Researcher: The target is a cupin domain-containing protein.

Target sequence: MAEYTVVKISEVADQAANLGHDPEQFEIRFLRNDLGCEHCGVSLARYSPGFAADGHSHNQQEEIYLLVSGRAQALVGENEVVELEPWTAIRVPPETPRALRGVGEEDAIFVKIGAPNTGPGDGRGVPEGFGWQD

Starting minibinder: NEEANRVMDKAPDDLEGMEKLVKEFLAEGYTKEEVRKIFQLAWSLQDVGPPDLHEKSEEALAKQ

Computed backbone of the complex, before any changes:
Amino acid sequence: MAEYTVVKISEVADQAANLGHDPEQFEIRFLRNDLGCEHCGVSLARYSPGFAADGHSHNQQEEIYLLVSGRAQALVGENEVVELEPWTAIRVPPETPRALRGVGEEDAIFVKIGAPNTGPGDGRGVPEGFGWQD
Amino acid sequence: NEEANRVMDKAPDDLEGMEKLVKEFLAEGYTKEEVRKIFQLAWSLQDVGPPDLHEKSEEALAKQ
């Protein structure tokens, strides 16, 4: 019969509060389980202007962040700042530390993609010295 | 980050594993609220992961 899954993102719960964030400042919706993905994961994230989430890296998972609206910056590697405008994607290798923040006056909306699907222990906090320098 | 990395190294994925790790942090002198924040940080390091880990870690904290 059907060999596909359709998910309306508006019906997937925002997990920001469960992760200790203010839902007015940050939104994140994880689609992997609702879609039944075997190999990758996808999430929607909203960063209000000026909001910065904690940075991280991975052992195995590469990630792509696609900015679809608003303005944002990525902090990568040894604190290199990359400016992002709508319809721009950045791919980050697993071990490279990275963090995102919204800039400008509008919410920054990202689609985040990662592969392979890993167990719960793939993420890592960033090394000392990694951080926004302003 | 060291405490969140420790959660990631243990990679607990069920209630029993969560409870064991909660007890370890409490024995080291962390408060329950501090342990909650450690788990929240650890789970926030997943950009595309599933959300059910939060529910399990909250259940483990409630048992202590």
């Amino acid at each position: 019969m059907a060999e596909y899954t359709v998910v309306k993102i508006s019906e997937v719960a925002d997990q920001a509060a469960n992760l200790g964030h203010d839902p007015e400042q940050f939104e994140i919706r994880f689609l992997r389980n609702d879609l039944g993905c075997e190999h990758c994961g996808v999430s929607l994230a909203r960063y209000s202007p000026g909001f910065a989430a904690d940075g991280h890296s991975h052992n195995q998972q590469e990630e792509i962040y696609l900015l679809v609206s608003g303005r944002a910056q990525a902090l990568v590697g040894e604190n290199e700042v990359v400016e992002l405008e709508p319809w721009t994607a950045i791919r980050v290798p697993p071990e490279t530390p990275r963090a995102l923040r919204g800039v400008g006056e509008e919410d920054a909306i990202f689609v985040k993609i990662g592969a392979p699907n890993t167990g719960p222990g793939d993420g890592r906090g960033v090394p000392e010295g990694f951080g926004w320098q302003d | 980050n060291e405490e969140a990395n420790r959660v990631m190294d243990k990679a607990p994925d069920d209630l029993e594993g969560m409870e064991k790790l909660v007890k370890e942090f409490l024995a080291e002198g962390y408060t329950k609220e501090e342990v909650r924040k450690i788990f929240q940080l650890a789970w926030s390091l997943q950009d595309v992961g599933p959300p059910d880990l939060h529910e399990k870690s909250e259940e483990a904290l409630a048992k202590q």

Modeller: All structures and binding outcomes here are computed rather than measured.

Researcher: The first candidate makes the binder swaps M8S, V48I and P50D. Is the prediction better, worse or a tie?

Modeller: Better, so this becomes the working design. Where proline only rested against target R32, D50 forms a salt bridge with it and hydrogen-bonds to target N33. The small S8 hydrogen-bonds to the target backbone at G123, while I48 trades target V42, K112 and I113 for Q61. The new polar bonds plausibly help, but no swap can be credited alone.

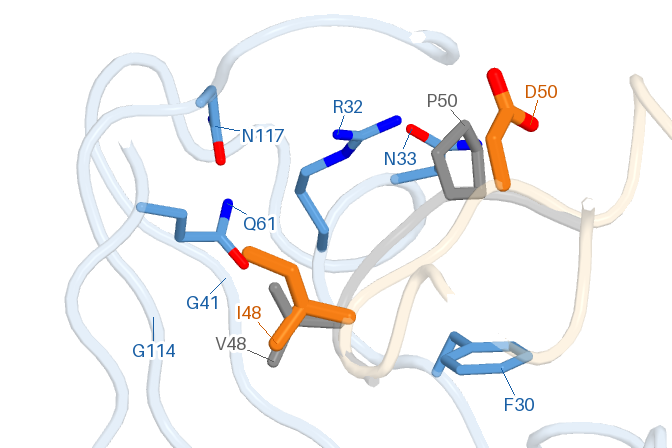
V48I and P50D near target R32, N33, G41 and Q61, with old side chains gray, new ones orange and target residues blue. Throughout, dashed lines are the polar contacts of just the one model drawn; the text counts only contacts that most of the models share.

Researcher: Do D13F and I48V leave predicted binding intact?

Modeller: No, they impair it, and both are dropped. Binder position 13 touches target P120 with either side chain. Valine recovers its earlier contacts and loses target Q61, while the binder's N1 lets go of target G125 and V126. That loss at the binder's tip may contribute.

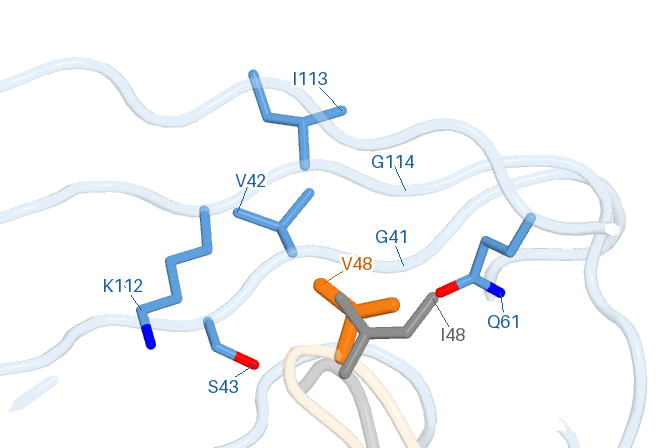
I48V among target G41, V42, Q61, K112, I113 and G114.

Researcher: Do P12G and L45Y reduce predicted binding?

Modeller: No, they increase it greatly, and both join the working design. Binder position 12 only grazes target P120, before and after. Y45 keeps leucine's contacts with target H56, G123 and R124 and extends to G125. Glycines leave backbone exposed for a flat ring to lie against, so tyrosine is the likelier contributor, though the swaps come together.

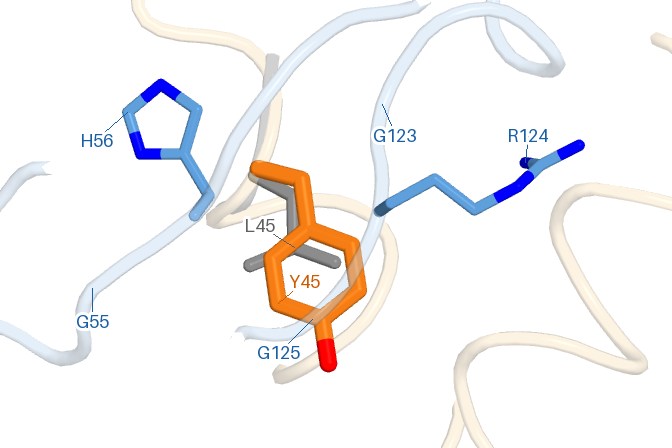
L45Y beside target H56, G123, R124 and G125.

Researcher: How would you summarise the effect of K10R with Y45W?

Modeller: Enhanced binding is predicted, and both carry forward. Neither residue at binder position 10 has a lasting target contact. W45 covers the same target residues as tyrosine and adds a hydrogen bond from its backbone to target H56. That bond and the broader ring may seat it more snugly, although K10R could contribute indirectly.

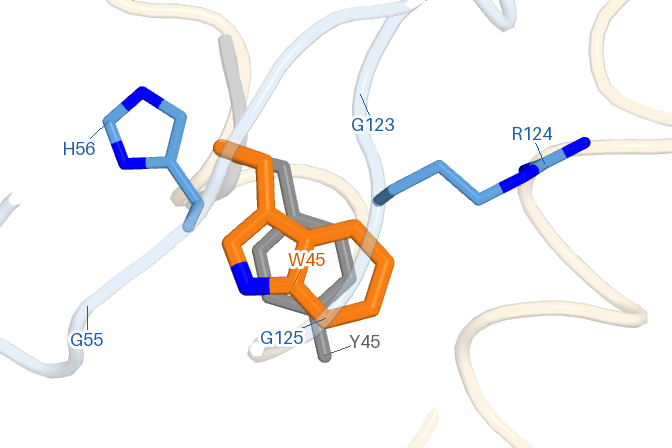
Y45W beside target H56 and the G123 to G125 stretch.

Researcher: Would you tag G49E with H54N as better, worse or a tie?

Modeller: Far worse in the prediction, so the working design stays. The backbone of binder G49 hydrogen-bonds to target R32, whereas E49 hardly reaches it, and the binder's D50 loses its salt bridge too. N54 still touches target N18 but lacks histidine's hydrogen bonds. Glycine may permit a loop shape that suits target R32, though either swap could be costly.

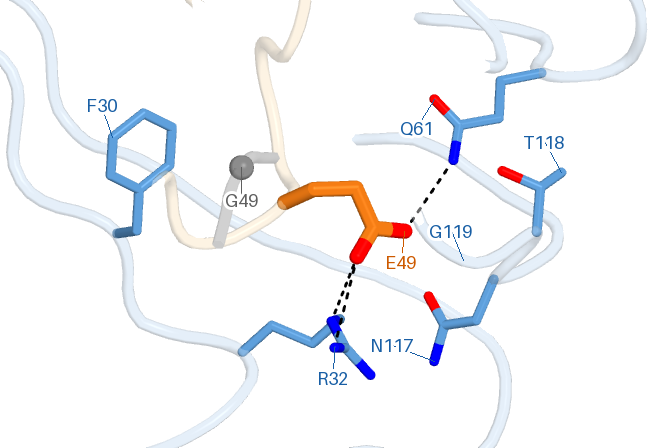
G49E near target F30, R32 and Q61.

Researcher: Does modelled binding survive D9E and D47W intact?

Modeller: No, it weakens, and neither is kept. E9 preserves the salt bridge to target R124. Binder D47 pairs with target K112 and hydrogen-bonds to target H56, Y65 and, through its backbone, S43. Tryptophan replaces these bonds with broad contact and hydrogen bonds to target Q61 and E63. This polar site seems to prefer a compact carboxylate, despite the nearby negative charge of target E63.

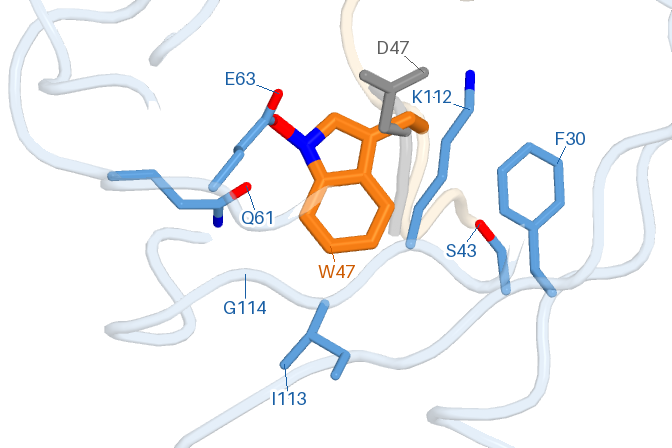
D47W among target S43, Q61, E63 and K112.

Researcher: Are S8L and Q46M expected to reduce binding?

Modeller: Yes, sharply, so both are discarded. Binder S8 hydrogen-bonds to target R124 and the backbone of G121 and G123. Leucine has no hydroxyl and merely leans on target G123. M46 settles against target P120, where glutamine had only glancing contacts nearby. Losing serine's bonds is the likelier cause.

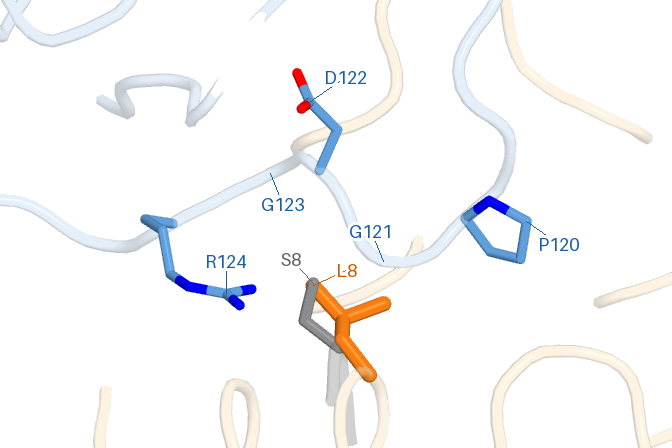
S8L beside target G121, G123 and R124.

Researcher: What is the binding consequence of D9P with L53A?

Modeller: Greatly reduced binding is predicted, and the working design stands. P9 gives up the salt bridge to target R124, and proline, lacking a backbone NH, may also disturb the binder's first helix. A53 still meets target P120 as leucine did, while binder Q40 loses its hydrogen bond to target N18.

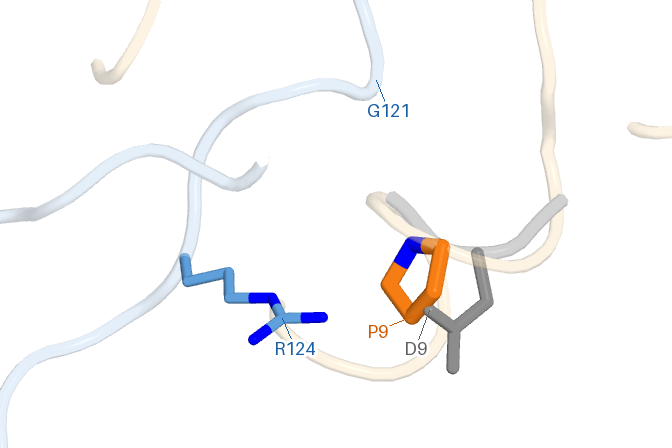
D9P near target G121 and R124.

Researcher: Better, worse or a tie for Q40L, D47K and D50Y?

Modeller: Worse, by prediction, so none is kept. K47 puts a positive charge beside target K112, where aspartate made a salt bridge. Y50 exchanges the salt bridge with target R32 for hydrogen bonds to target N117 and G119, and L40 cannot keep glutamine's bond to the backbone of target N18. The new contacts apparently fail to replace the lost pairings.

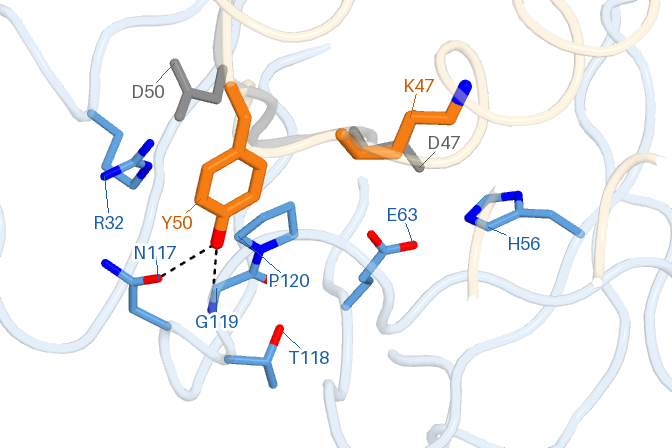
D47K and D50Y with target R32, H56, E63, N117 and G119.

Researcher: Do I48E and P51H leave computed binding intact?

Modeller: No, they impair it, and both are set aside. E48 leaves isoleucine's place against target G41, Q61 and G114 for a salt bridge with target R32. H51 loses proline's close fit against target Q15 and F30. Binder W45 and D47 also lose hydrogen bonds to target H56, so the cause is hard to isolate.

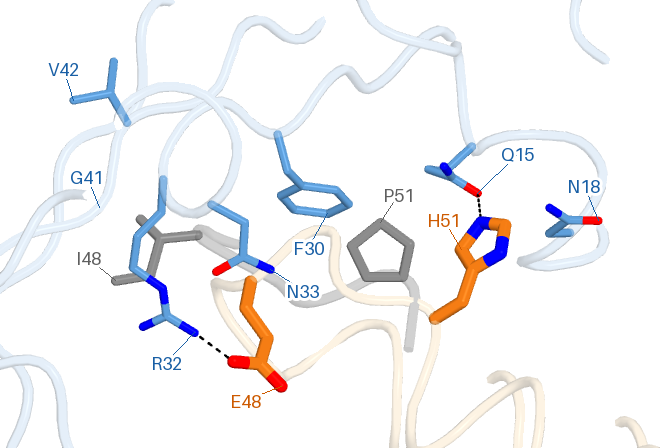
I48E and P51H near target Q15, F30, R32 and G41.

Researcher: Do N1H and A11K lower predicted binding?

Modeller: Yes, by a lot, so the working design is unchanged. H1 loses asparagine's hydrogen bond to the backbone of target V126, and K11 loses alanine's contact with target P120. Compact side chains may fit this target loop best, though such modest losses hardly explain the size of the drop.

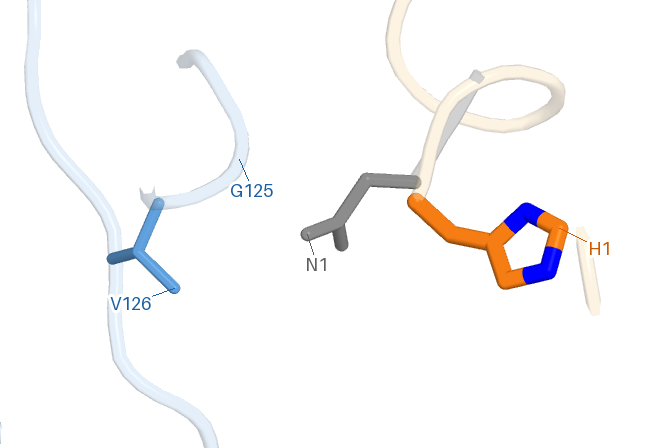
N1H beside target G125 and V126.

Researcher: Sum up what Q46M with I48D does to binding.

Modeller: Predicted binding is about unaltered, and the working design stays. M46 gains contact with target P120, and D48 leaves isoleucine's site to pair with target R32. Binder W45 and D47 lose hydrogen bonds to target H56, and D47 also loses its bond to target S43. Gains may offset losses here, so losing those bonds need not sink a candidate.

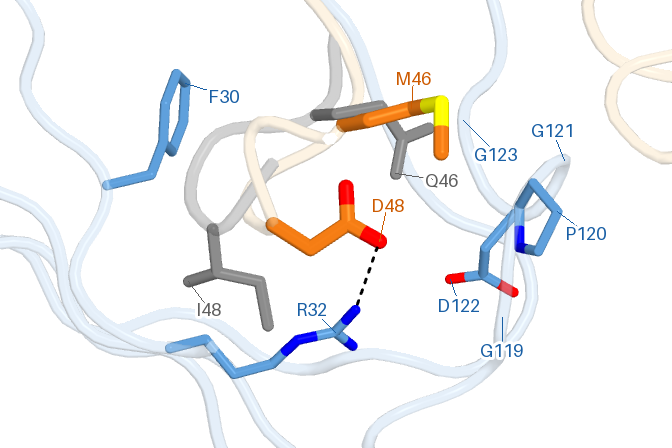
I48D and Q46M near target F30, R32 and P120.

Researcher: Which tag fits N5Q, S8Q and P51L: better, worse or tie?

Modeller: Worse is the prediction, and none carries forward. Both glutamines still hydrogen-bond to the target backbone, but Q8 lacks serine's bond to target R124. L51 keeps target Q15 and loses F30, while binder D47 loses its hydrogen bond to target Y65. The larger side chains may nudge the binder out of its close fit.

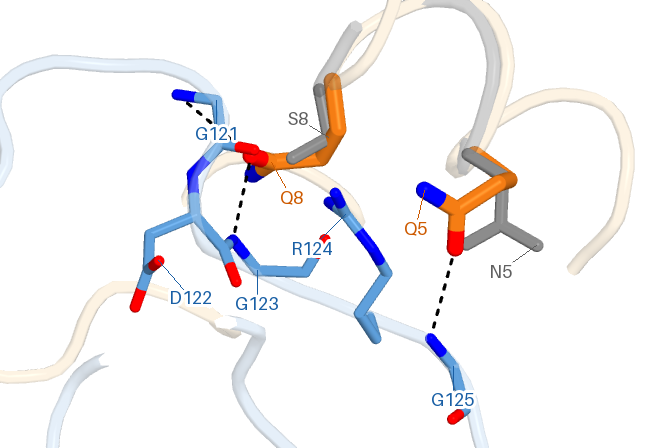
S8Q and N5Q along target G121 to G125.

Researcher: Is binding expected to stay intact with Y30K, Q46M and I48P?

Modeller: No, it is expected to suffer, so these are dropped. Binder position 30 has no stable target contact either way, and position 46 still only skims the surface. P48 abandons isoleucine's site for target F30, and binder W45 and D47 lose hydrogen bonds. Proline's rigidity may reshape this binder loop unfavorably.

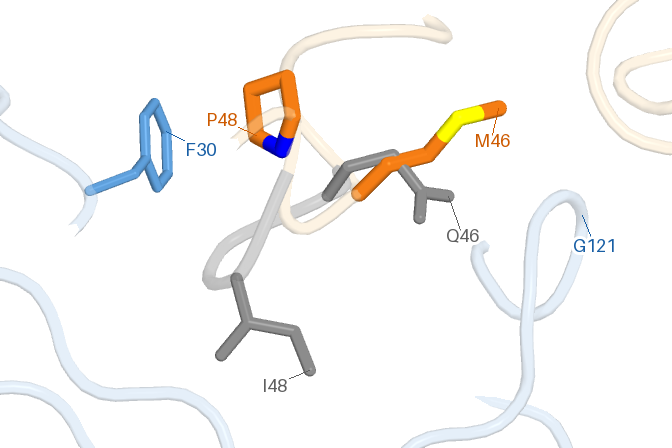
I48P and Q46M near target F30 and G121, with the old binder laid onto the new pose.

Researcher: Do N1E, L41P and S44F reduce modelled binding?

Modeller: Yes, severely, and none is kept. E1 retains the bond to target V126, and F44 reaches target L19, F26 and A53, where serine only brushed L19. But P41 nearly loses leucine's contact with target D54, the binder shifts, and its D47 loses bonds to target S43 and Y65. Proline within the third helix, or phenylalanine's bulk, could drive that shift.

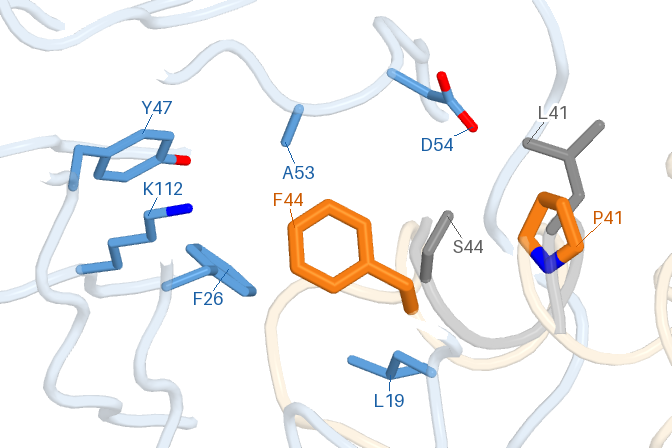
S44F and L41P near target L19, F26, A53 and D54.

Researcher: In short, what follows from S8L, W45Y and I48D?

Modeller: Reduced binding is predicted, so the working design holds. L8 forfeits serine's hydrogen bonds, Y45 lacks the backbone bond to target H56, and D48 turns from isoleucine's site to target R32. Leucine at binder position 8 also featured in an earlier setback, but the blame cannot be divided here.

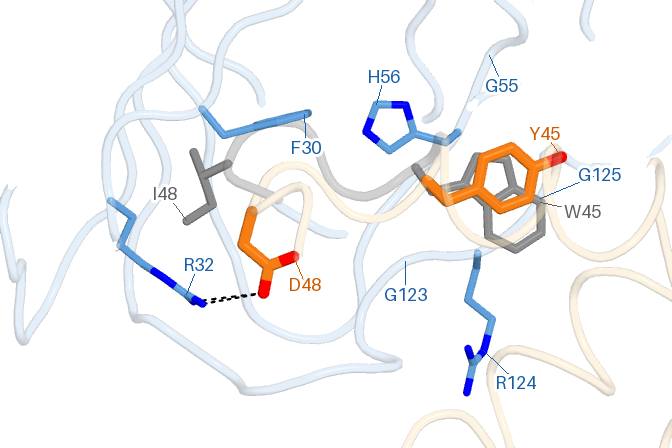
W45Y and I48D with target R32, H56 and R124.

Researcher: Is N1I with I48Y better, worse or a tie?

Modeller: Far worse, as modelled, and neither is adopted. I1 touches target G125 and V126 without asparagine's hydrogen bond. Y48 lies against target R32 and G119, perhaps because it is too large for isoleucine's site, and the neighboring binder D47 loses its bond to target Y65.

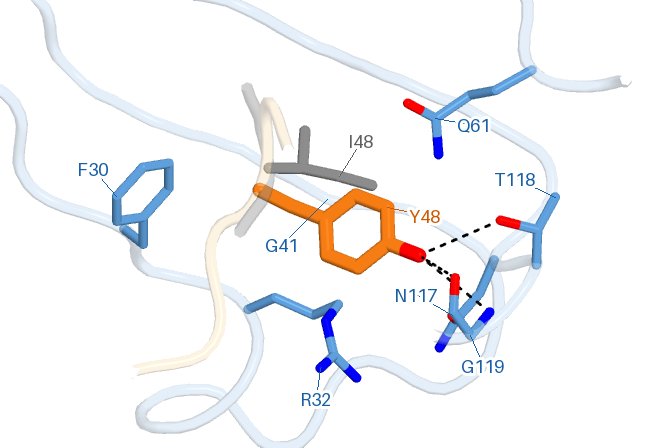
I48Y near target R32, G41, Q61 and G119.

Researcher: Do N5W and P51M leave predicted binding intact?

Modeller: No, they impair it, and both are dropped. W5 rests on target R124 but gives up asparagine's hydrogen bond to the backbone of target G125. M51 touches target Q15 and F30 just as proline did. The missing bond may matter, as may the loss of proline's rigidity at the start of the binder's fourth helix.

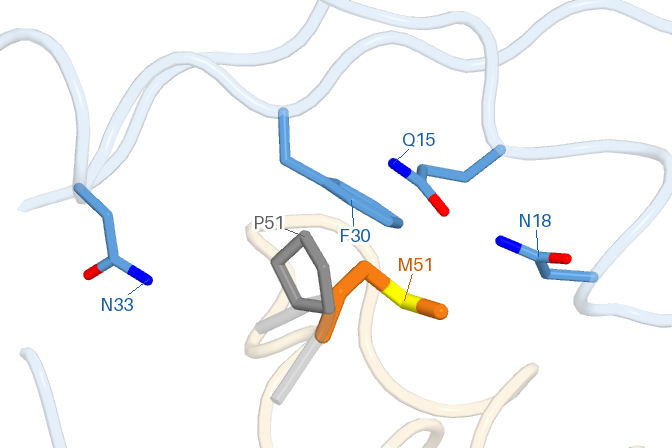
P51M beside target Q15 and F30.

Researcher: Which design is best overall?

Modeller: The working design carrying M8S, K10R, P12G, L45W, V48I and P50D. It is predicted to bind far better than the start, with a confidently modelled interface.

Its sequence: NEEANRVSDRAGDDLEGMEKLVKEFLAEGYTKEEVRKIFQLAWSWQDIGDPDLHEKSEEALAKQ

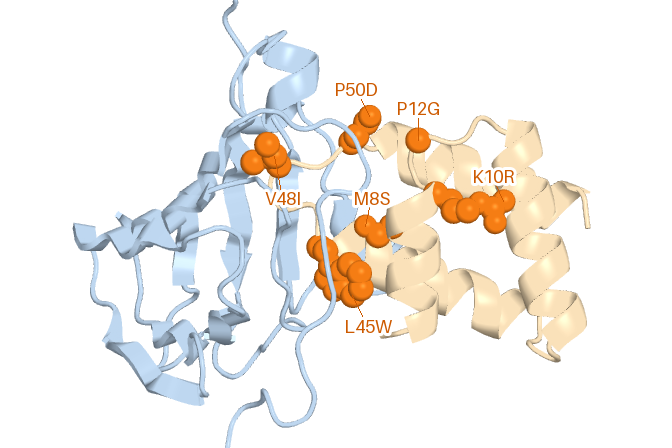
The whole final complex, with the target pale blue, the binder pale orange and side chains that differ from the start as orange spheres.

Researcher: What does this target want from a binder?

Modeller: Along the target's glycine-rich loop from P120 to V126, the predictions favor small hydrogen-bonding side chains, the binder's N1, N5 and S8, plus an acid at binder position 9 for target R124. They favor a broad aromatic ring at binder position 45, against that loop and target H56.

In the binder's own loop, they favor D47 for target K112, H56 and Y65, followed by I48 against target G41, Q61 and G114, although aspartate at 48 ties when paired with Q46M. Binder G49 and D50 engage target R32, P51 meets target Q15 and F30, and H54 hydrogen-bonds to target N18.

Since the swaps come in groups, these preferences are inferences. The predictions argue against new prolines inside helices, bulk or positive charge at binder position 47, and trading short polar side chains for larger greasy ones that touch the target without hydrogen-bonding to it.